The target is bacterial 30S ribosomal protein S17, an RNA-binding component of the small ribosomal subunit. The site lies mostly on its beta strands, with some neighboring loops, and mixes aliphatic side chains with lysines and glycines.

Target sequence: MAAEIIVEKGIVLKAQEGRVVVGVKRMVRGSFGRITVRTTKLYADDSRRISSVGDTVVVRFTHPISSSKRWRLVEVVTKVGTAVGGAQNA

The starting binder is a nanobody (VHH): EVQLVESGGGLVQAGGSLRLSCAASGSDDEIIVQRWYRQAPGKQRELVASIDSDGNTNYVDSVKGRFTISRDNAENTLYLQMNSLKPEDTAVYYCWDQRDGPFFTDYWGQGTQVTVSS

Structure prediction before any mutation:
């Protein structure tokens, strides 16, 4: 069996200096059993600087022994706003 | 659901200026990123400028120093100040808006024509 990989797909909400904040939608059961949708923020390294705000990306969980939980950006699924590859609906 | 309405386009002589507006209505969802695109006849739609939720901006090289994107959060309006206009800037200009609501959703405006005469 391949090693277990924990990944999430979301949208880059902020990007600066090799670091990104990725928003992932979650369904959360609150008080009295109501279901709400929230945006969970994952803080990920993008040292290769391959993503921009608005891009759909995949991040992988890492758990360094000596530091807090962190995510690493591993793939840009959709680049938003490129001259030829951006949103072409209209 | 957000609706976007562009205005401010028109006919202007080369070297002139125009200010485009994009008024958003229909939602209080948080802004992720807002952009201006343009499409000249017979060409693909291209990015012109972007501004994120923190106010960080980016521009395509051909408009740097001439165009300024800005946002008025109180008026829920996105602007594009276009100075030193050239005939090459002639296009339909579209605003685009991405919001963080129940879903991540992007919206397009209808477009406003900018024509720069030589």
């Amino acid at each position: 069996m391949a090693a277990e990989i924990i990944v999430e797909k979301g949208i880059v909400l902020k990007a600066q200096e090799g670091r990104v904040v990725v928003g992932v939608k979650r369904m959360v059961r609150g008080s009295f059993g109501r279901i709400t949708v929230r945006t969970t923020k994952l803080y990920a390294d993008d040292s290769r600087r391959i993503s921009s705000v608005g891009d759909t990306v995949v991040v992988r969980f890492t758990h360094p022994i000596s530091s807090s939980k962190r995510w690493r950006l591993v793939e840009v699924v959709t680049k938003v706003g490129t001259a030829v590859g951006g949103a072409q609906n209209a | 659901e957000v609706q976007l309405v562009e205005s401010g386009g028109g006919l202007v002589q080369a070297g002139g200026s125009l200010r485009l507006s994009c008024a958003a209505s229909g939602s209080d969802d948080e802004i992720i990123v807002q952009r201006w695109y343009r499409q000249a006849p017979g060409k693909q739609r291209e990015l012109v400028a972007s501004i994120d939720s923190d106010g960080n901006t980016n521009y395509v090289d051909s408009v740097k120093g001439r165009f300024t994107i800005s946002r008025d959060n109180a008026e829920n309006t996105l602007y594009l100040q276009m100075n030193s206009l050239k005939p090459e800037d002639t296009a339909v200009y579209y605003c685009w808006d991405q919001r963080d609501g129940p879903f991540f959703t992007d919206y397009w405006g209808q477009g406003t024509q900018v024509t720069v005469s030589s």

All structures and binding outcomes here are computational estimates, and none has been measured. Residues are numbered sequentially along each chain, without an antibody scheme. Each mutant is built on the baseline, meaning the best design so far.

## Mutant 1: G101T

Binder G101, in CDR3, hydrogen bonds through its backbone to target K25. Compared with the starting design, G101T is predicted to reduce affinity sharply. No reliable bound arrangement emerges. Threonine branches right beside the backbone, which may distort this part of the loop.

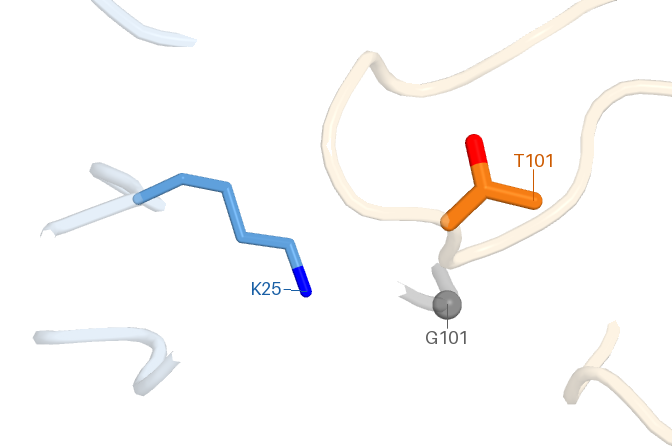
G101T beside target K25, with the old side chain gray, the new one orange and the target's residues blue. Only one of the repeated predictions is pictured each time, with dashes for its possible hydrogen bonds; only those that persist from model to model count as bonds in the text.

## Mutant 2: D52W, S53Y, F103Q

In CDR2, binder D52 rests against target V53, and binder S53 grazes target L13 and K14. F103 in CDR3 brushes target K25. Together, D52W, S53Y and F103Q severely impair predicted binding, and the nanobody cannot be placed with confidence. Adjacent new aromatics may crowd the CDR2 contact, but the changes are not separated.

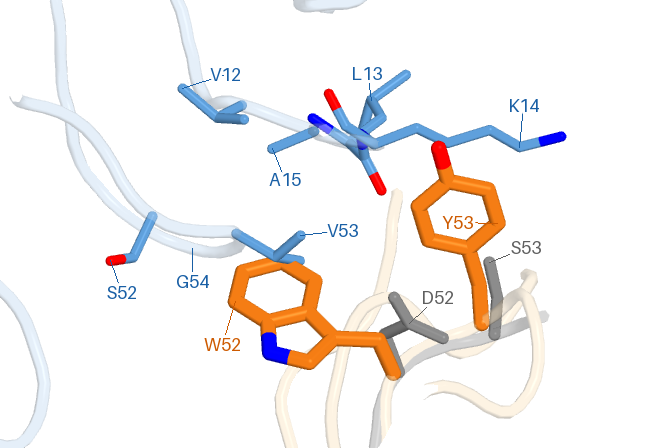
S53Y and D52W laid onto the earlier pose, near target L13, K14 and V53.

## Mutant 3: I32Y, D100G

Binder I32, in CDR1, lies against target L13, while D100 in CDR3 forms a salt bridge with target K25 and a hydrogen bond with T39. Modeling suggests that, upon I32Y and D100G, the binder loses much of its affinity. It finds no convincing position. Glycine removes the carboxylate and tyrosine adds bulk, so either could be responsible.

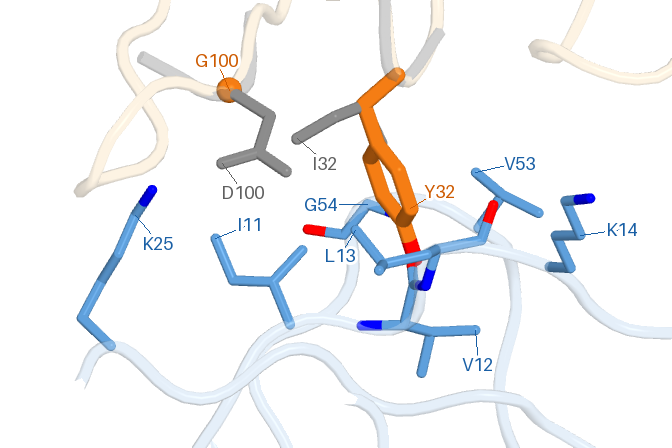
I32Y and D100G superimposed on the earlier pose, with target residues including L13 and K25.

## Mutant 4: F103K, F104M

Binder F103 only skims target K25, whereas its CDR3 neighbor F104 nestles among target I11, G23, K25 and T39. After F103K and F104M, the binder is predicted to bind far more loosely. The complex is too uncertain to read contacts from. Losing the well-packed F104 ring seems the larger cost, though a new lysine near target K25 could also be repelled.

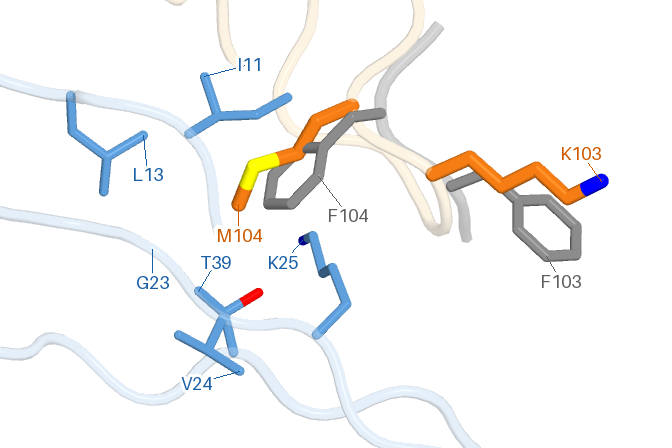
F104M and F103K near target I11, G23, K25 and T39.

## Mutant 5: I32S

This change shrinks the CDR1 side chain that leans on target L13. When I32S is modeled, the complex is strongly destabilized and has no dependable geometry. A small polar serine probably cannot replace isoleucine's fit against a hydrophobic surface.

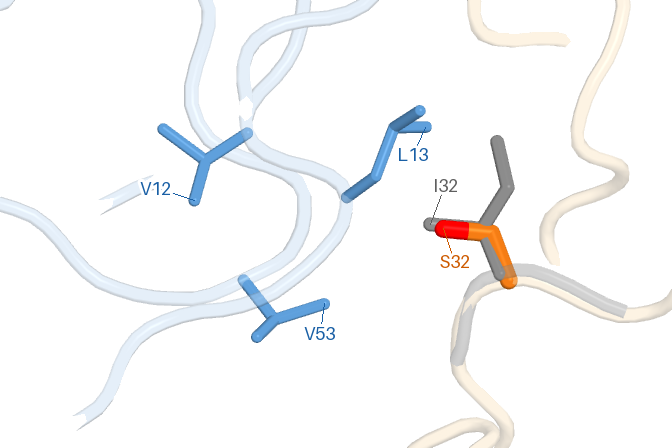
I32S placed on the earlier pose, beside target V12, L13 and V53.

## Mutant 6: N56Q, Q98W

Binder N56, in CDR2, has no lasting target contact, and Q98 in CDR3 lightly touches target I11 and G54. After N56Q and Q98W, the binder is expected to hold on far more loosely than the baseline does. Its placement is unresolved. Tryptophan may be too large for position 98, although an effect of N56Q cannot be excluded.

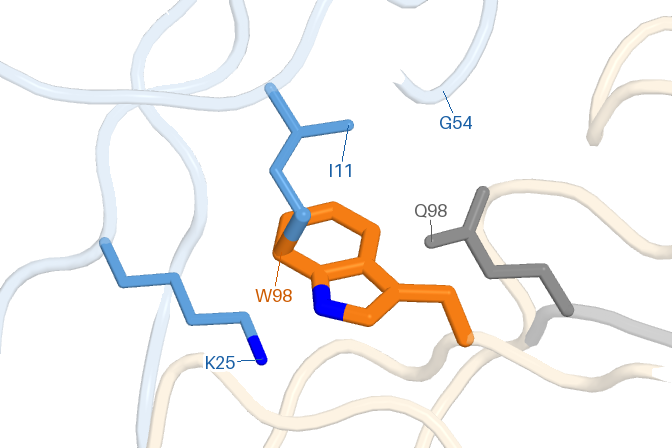
Q98W with target I11, K25 and G54.

## Mutant 7: W96Y

Binder W96, at the base of CDR3, sits against target V80. Compared with the baseline, W96Y is predicted to enhance affinity. Tyrosine keeps the same partner, so the contacts do not explain the gain; perhaps the smaller ring fits more easily. W96Y is carried forward.

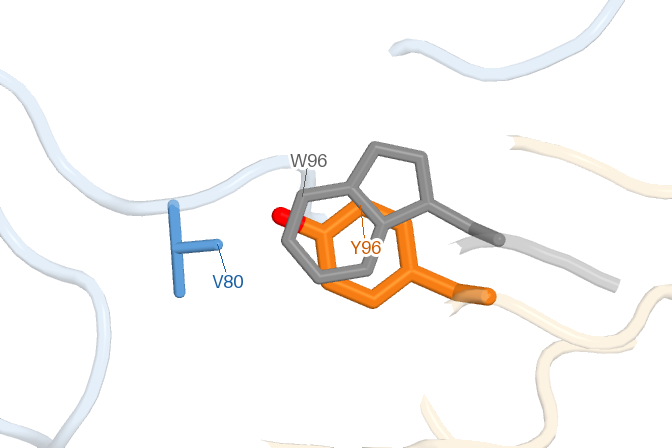
W96Y next to target V80.

## Mutant 8: V33T, P102Y, D106S

Binder V33, in CDR1, contacts target V53. In CDR3, P102 just reaches target K25 and V37, and D106 has no steady partner. Swapped into the baseline, V33T, P102Y and D106S boost predicted binding.

T33 still meets target V53, S106 has no steady contact, and Y102 now packs against target V37. An aromatic ring covering a valine is a plausible source of the gain, but the credit belongs to the set. All three join the baseline.

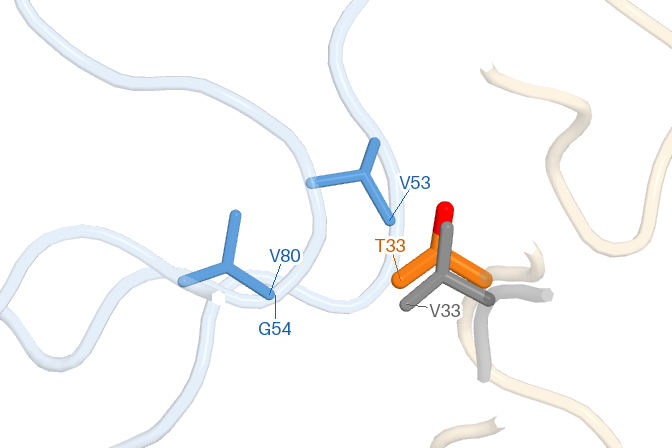
V33T among target V53, G54 and V80.

## Mutant 9: D100T

Binder D100 pairs with the charge of target K25, and both hydrogen bonds to and rests on target T39. Modeling suggests that D100T costs a great deal of affinity. Threonine can hydrogen bond to K25, but the salt bridge and T39 contacts disappear. Binder F104 also loses target T39, and binder Y96 loses target G81. The carboxylate probably helps position the whole loop.

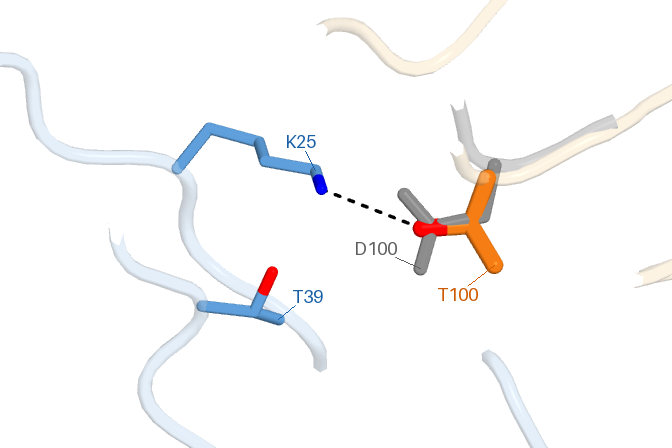
D100T with target K25 and T39.

## Mutant 10: F104L

The ring of binder F104 spans target I11, G23, K25 and T39. After F104L, the binder is expected to bind much more weakly. Leucine reaches only I11, and binder D100 loses its hold on target T39. Because target G23 has no side chain, it probably leaves a shallow hollow that a flat ring fills better than a branched chain.

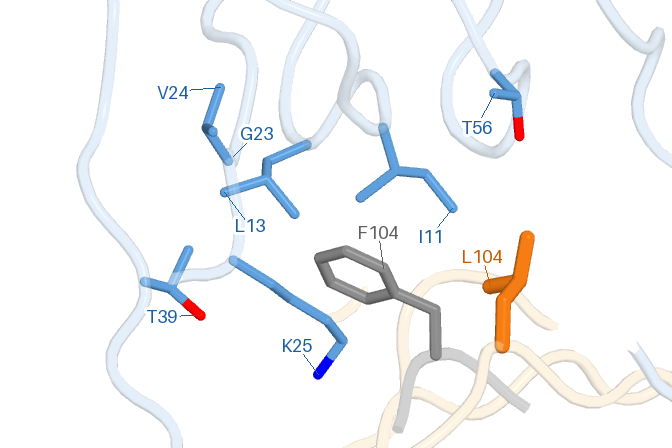
F104L amid target I11, L13, G23, K25 and T39.

## Mutant 11: T33S

Binder T33 lies against target V53, and this change removes its methyl group. When T33S is modeled, the stability of the complex is essentially unaffected. Serine only grazes V53, suggesting that this packing contributes little. The baseline keeps T33.

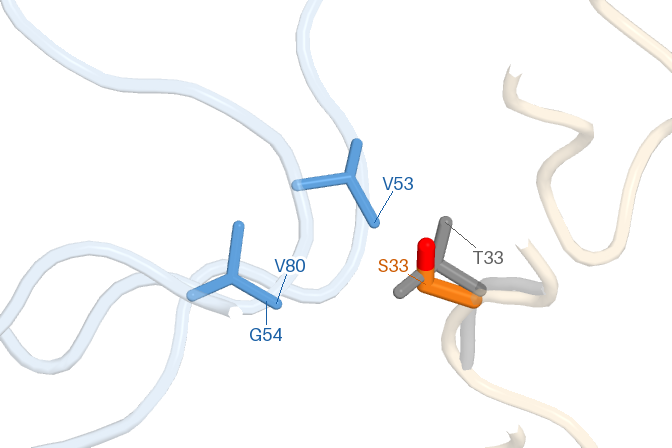
T33S near target V53, G54 and V80.

## Mutant 12: I32L, S106V

In the current baseline, binder I32 covers target I11 and L13, while S106 has no steady partner. After I32L and S106V, the binder is predicted to hold on much more loosely.

L32 keeps target L13 but trades I11 for V53, and V106 stays unengaged. Binder Y37 moves its hydrogen bond from the backbone of target V80 to that of G81, and F104 gains target L13. Binder D54 and Y96 lose their packing against target K14 and G81, respectively. Leucine's different branching may reseat the interface, though S106V could contribute.

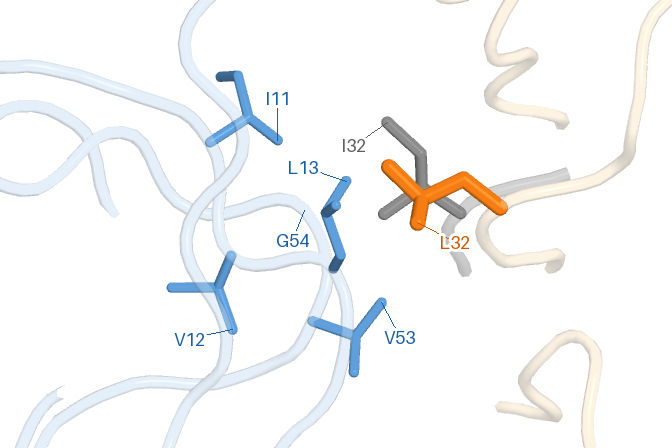
I32L beside target I11, L13 and V53.

## Mutant 13: D52N, Q98L

Binder D52 touches target V53, and Q98 now sits against target G54 and hydrogen bonds to its backbone. D52N with Q98L is predicted to reduce affinity.

N52 retains V53, but L98 makes only glancing contact with target I11 and G54. The binder shifts, so its D54 loses both the salt bridge and packing with target K14, and Y96 leaves target G81. Leucine's inability to form the side-chain hydrogen bond is a likely factor, as may be the charge lost at 52.

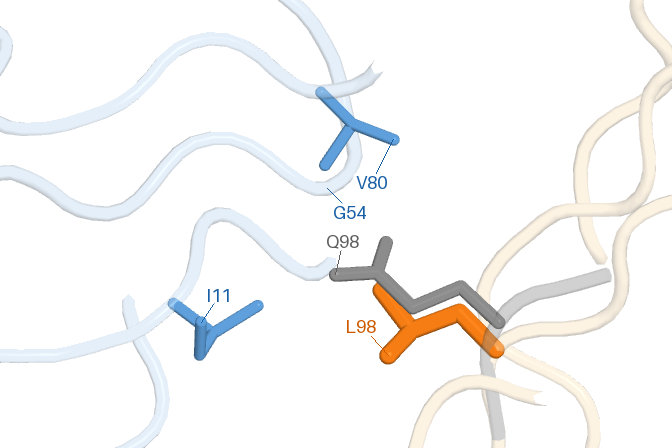
Q98L with target I11, G54 and V80.

## Mutant 14: R35S, G101E

Binder R35, in CDR1, hydrogen bonds to the backbone of target V53 and lies along V80. The backbone of binder G101 bonds to target K25. Introduced together, R35S and G101E leave predicted binding about the same.

S35 has no steady contact and binder D54 stops packing against target K14, but E101 preserves the backbone bond. Glycine is therefore not essential here. An acid near K25 might offset the loss of arginine, or both changes might be nearly neutral. Neither is kept.

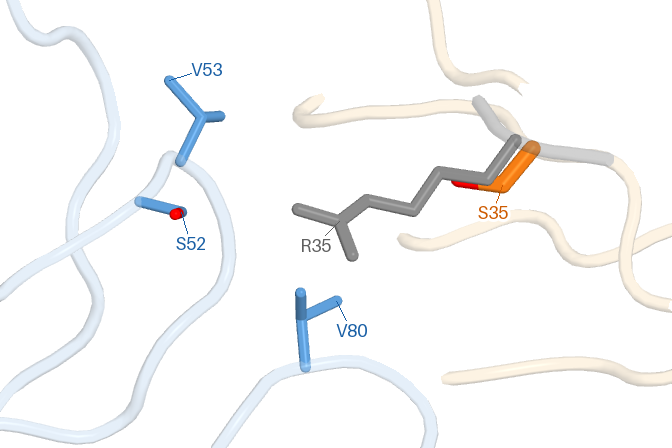
R35S near target S52, V53 and V80.

## Mutant 15: G101A, S106P

Both positions are in CDR3, where G101 bonds to target K25 and S106 has no persistent contact. Modeling suggests a large loss of affinity upon G101A and S106P, with no trustworthy binding mode. Since position 101 accepts glutamate in mutant 14, suspicion leans toward proline, which restricts the backbone and removes its amide hydrogen. Alanine is not cleared, however.

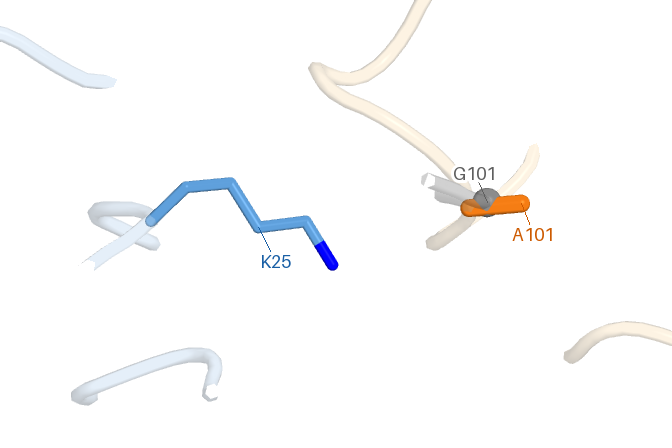
G101A next to target K25.

## Mutant 16: T33V, Y96W, Y102L

Binder T33 contacts target V53, Y96 contacts target V80 and G81, and Y102 contacts target V37. After the reversions T33V and Y96W, plus Y102L, the binder is predicted to bind more loosely.

V33 and L102 keep their partners, while W96 holds V80 without G81. Binder R35 gains a hydrogen bond to the target V80 backbone, and binder D54 loses packing with target K14. The decline agrees with the earlier preference for tyrosine at 96, so it says little about leucine at 102.

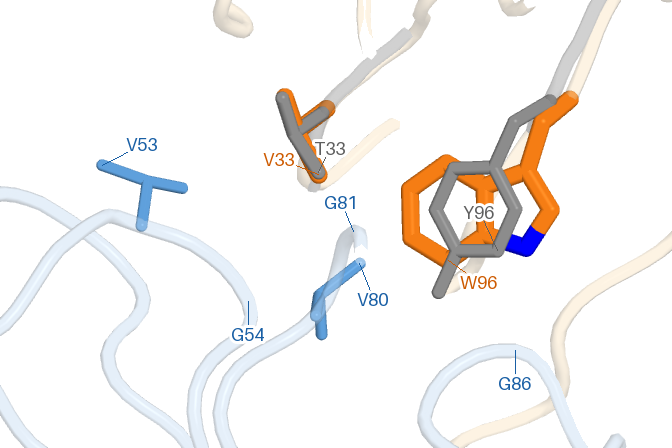
T33V and Y96W with target V53, V80 and G81.

## Mutant 17: F104R

This change puts a charge where binder F104 meets target I11, G23, K25 and T39. When F104R is modeled, the complex is greatly destabilized, and no clear docking remains. Arginine probably suits this largely nonpolar seat poorly, especially beside the positive K25.

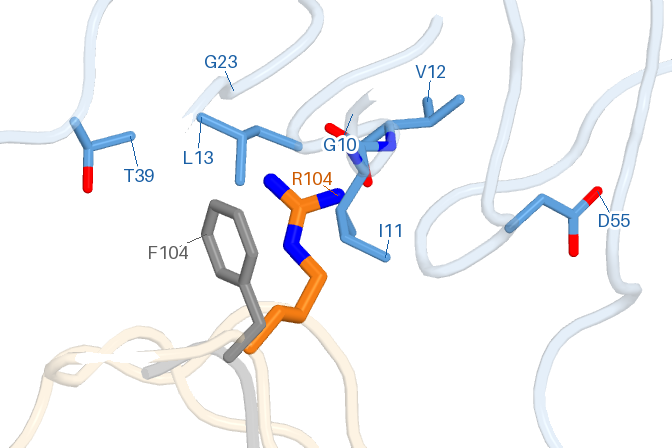
F104R overlaid on the earlier pose, near target I11, L13, G23 and T39.

## Mutant 18: S53G, Y107T

Binder S53, in CDR2, brushes target K14, and Y107 in CDR3 brushes target N89. After S53G and Y107T, the binder is expected to hold on more tightly than the baseline does.

Neither new residue has a steady target contact, and binder T33 no longer packs against target V53, so these contacts offer no explanation. Smaller side chains may let the loops settle more comfortably. Both changes enter the baseline.

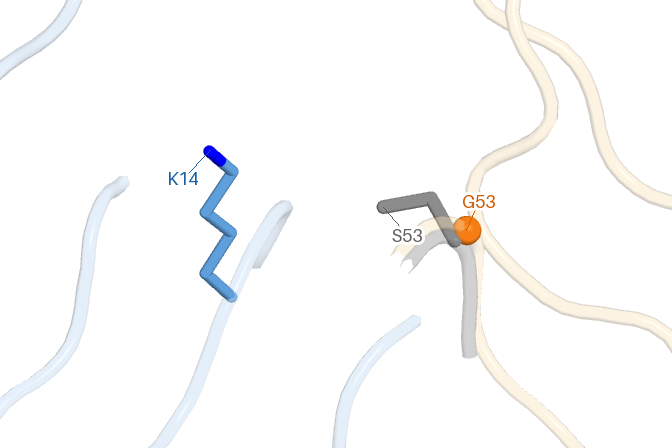
Binder S53G beside target K14.

## Mutant 19: I32R

Binder I32 still rests on target I11 and L13. Compared with the baseline, I32R is predicted to reduce affinity greatly, and the bound orientation becomes uncertain. A long, charged side chain is presumably a poor match for this aliphatic patch, and the change is dropped.

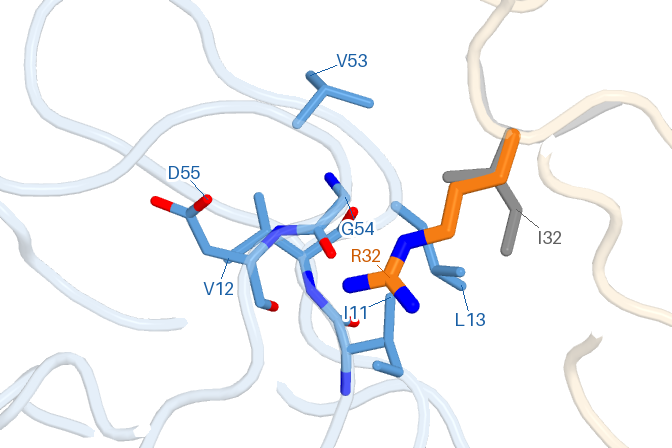
I32R mapped onto the earlier pose, with target I11, L13 and V53.

## The final design and what the predictions favor

The best design is mutant 18, which carries V33T, S53G, W96Y, P102Y, D106S and Y107T. It is predicted to bind far better than the start, and its interface is modeled with confidence.

Final sequence: EVQLVESGGGLVQAGGSLRLSCAASGSDDEIITQRWYRQAPGKQRELVASIDGDGNTNYVDSVKGRFTISRDNAENTLYLQMNSLKPEDTAVYYCYDQRDGYFFTSTWGQGTQVTVSS

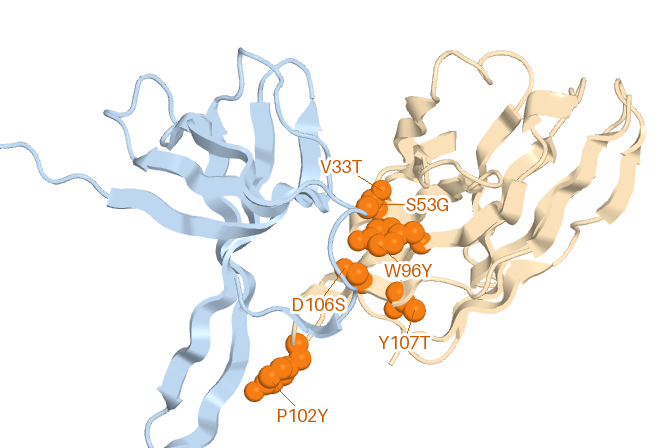
The whole final complex, with the target pale blue, the binder pale orange and the side chains that differ from the start as orange spheres.

The clearest predicted preferences lie where the binder meets the target's strands. Position 104 favors phenylalanine across target I11, G23, K25 and T39. Position 100 favors aspartate, linking target K25 and T39, and position 32 favors isoleucine over target I11 and L13. Single changes at each of these positions are very costly in the models.

Around that core, the predictions prefer tyrosine to tryptophan at 96, against target V80 and G81. Grouped changes give weaker support for a hydrogen-bonding glutamine at 98 by target G54, tyrosine at 102 on target V37, and small residues at 53 and 107. Binder D54 supplies an acid for target K14, though it is never varied.

The final model also engages the target's C-terminal stretch. The backbones of binder F104 and S106 pair with those of target Q88 and G86, and F103 lies against target A87 and N89. From the framework, Y37 bonds to the target V80 backbone and W108 meets target G81.

There appears to be some freedom at 33, and at 35 and 101 when serine and glutamate arrive together. The predictions argue against polar or charged replacements at 32, leucine or arginine at 104, and threonine at 100 or 101. Less directly, they disfavor bulky aromatics at 52, 53 and 98 and proline at 106. Above all, they favor keeping the shapes of I32 and F104 and the charge of D100 while the surrounding positions are tuned.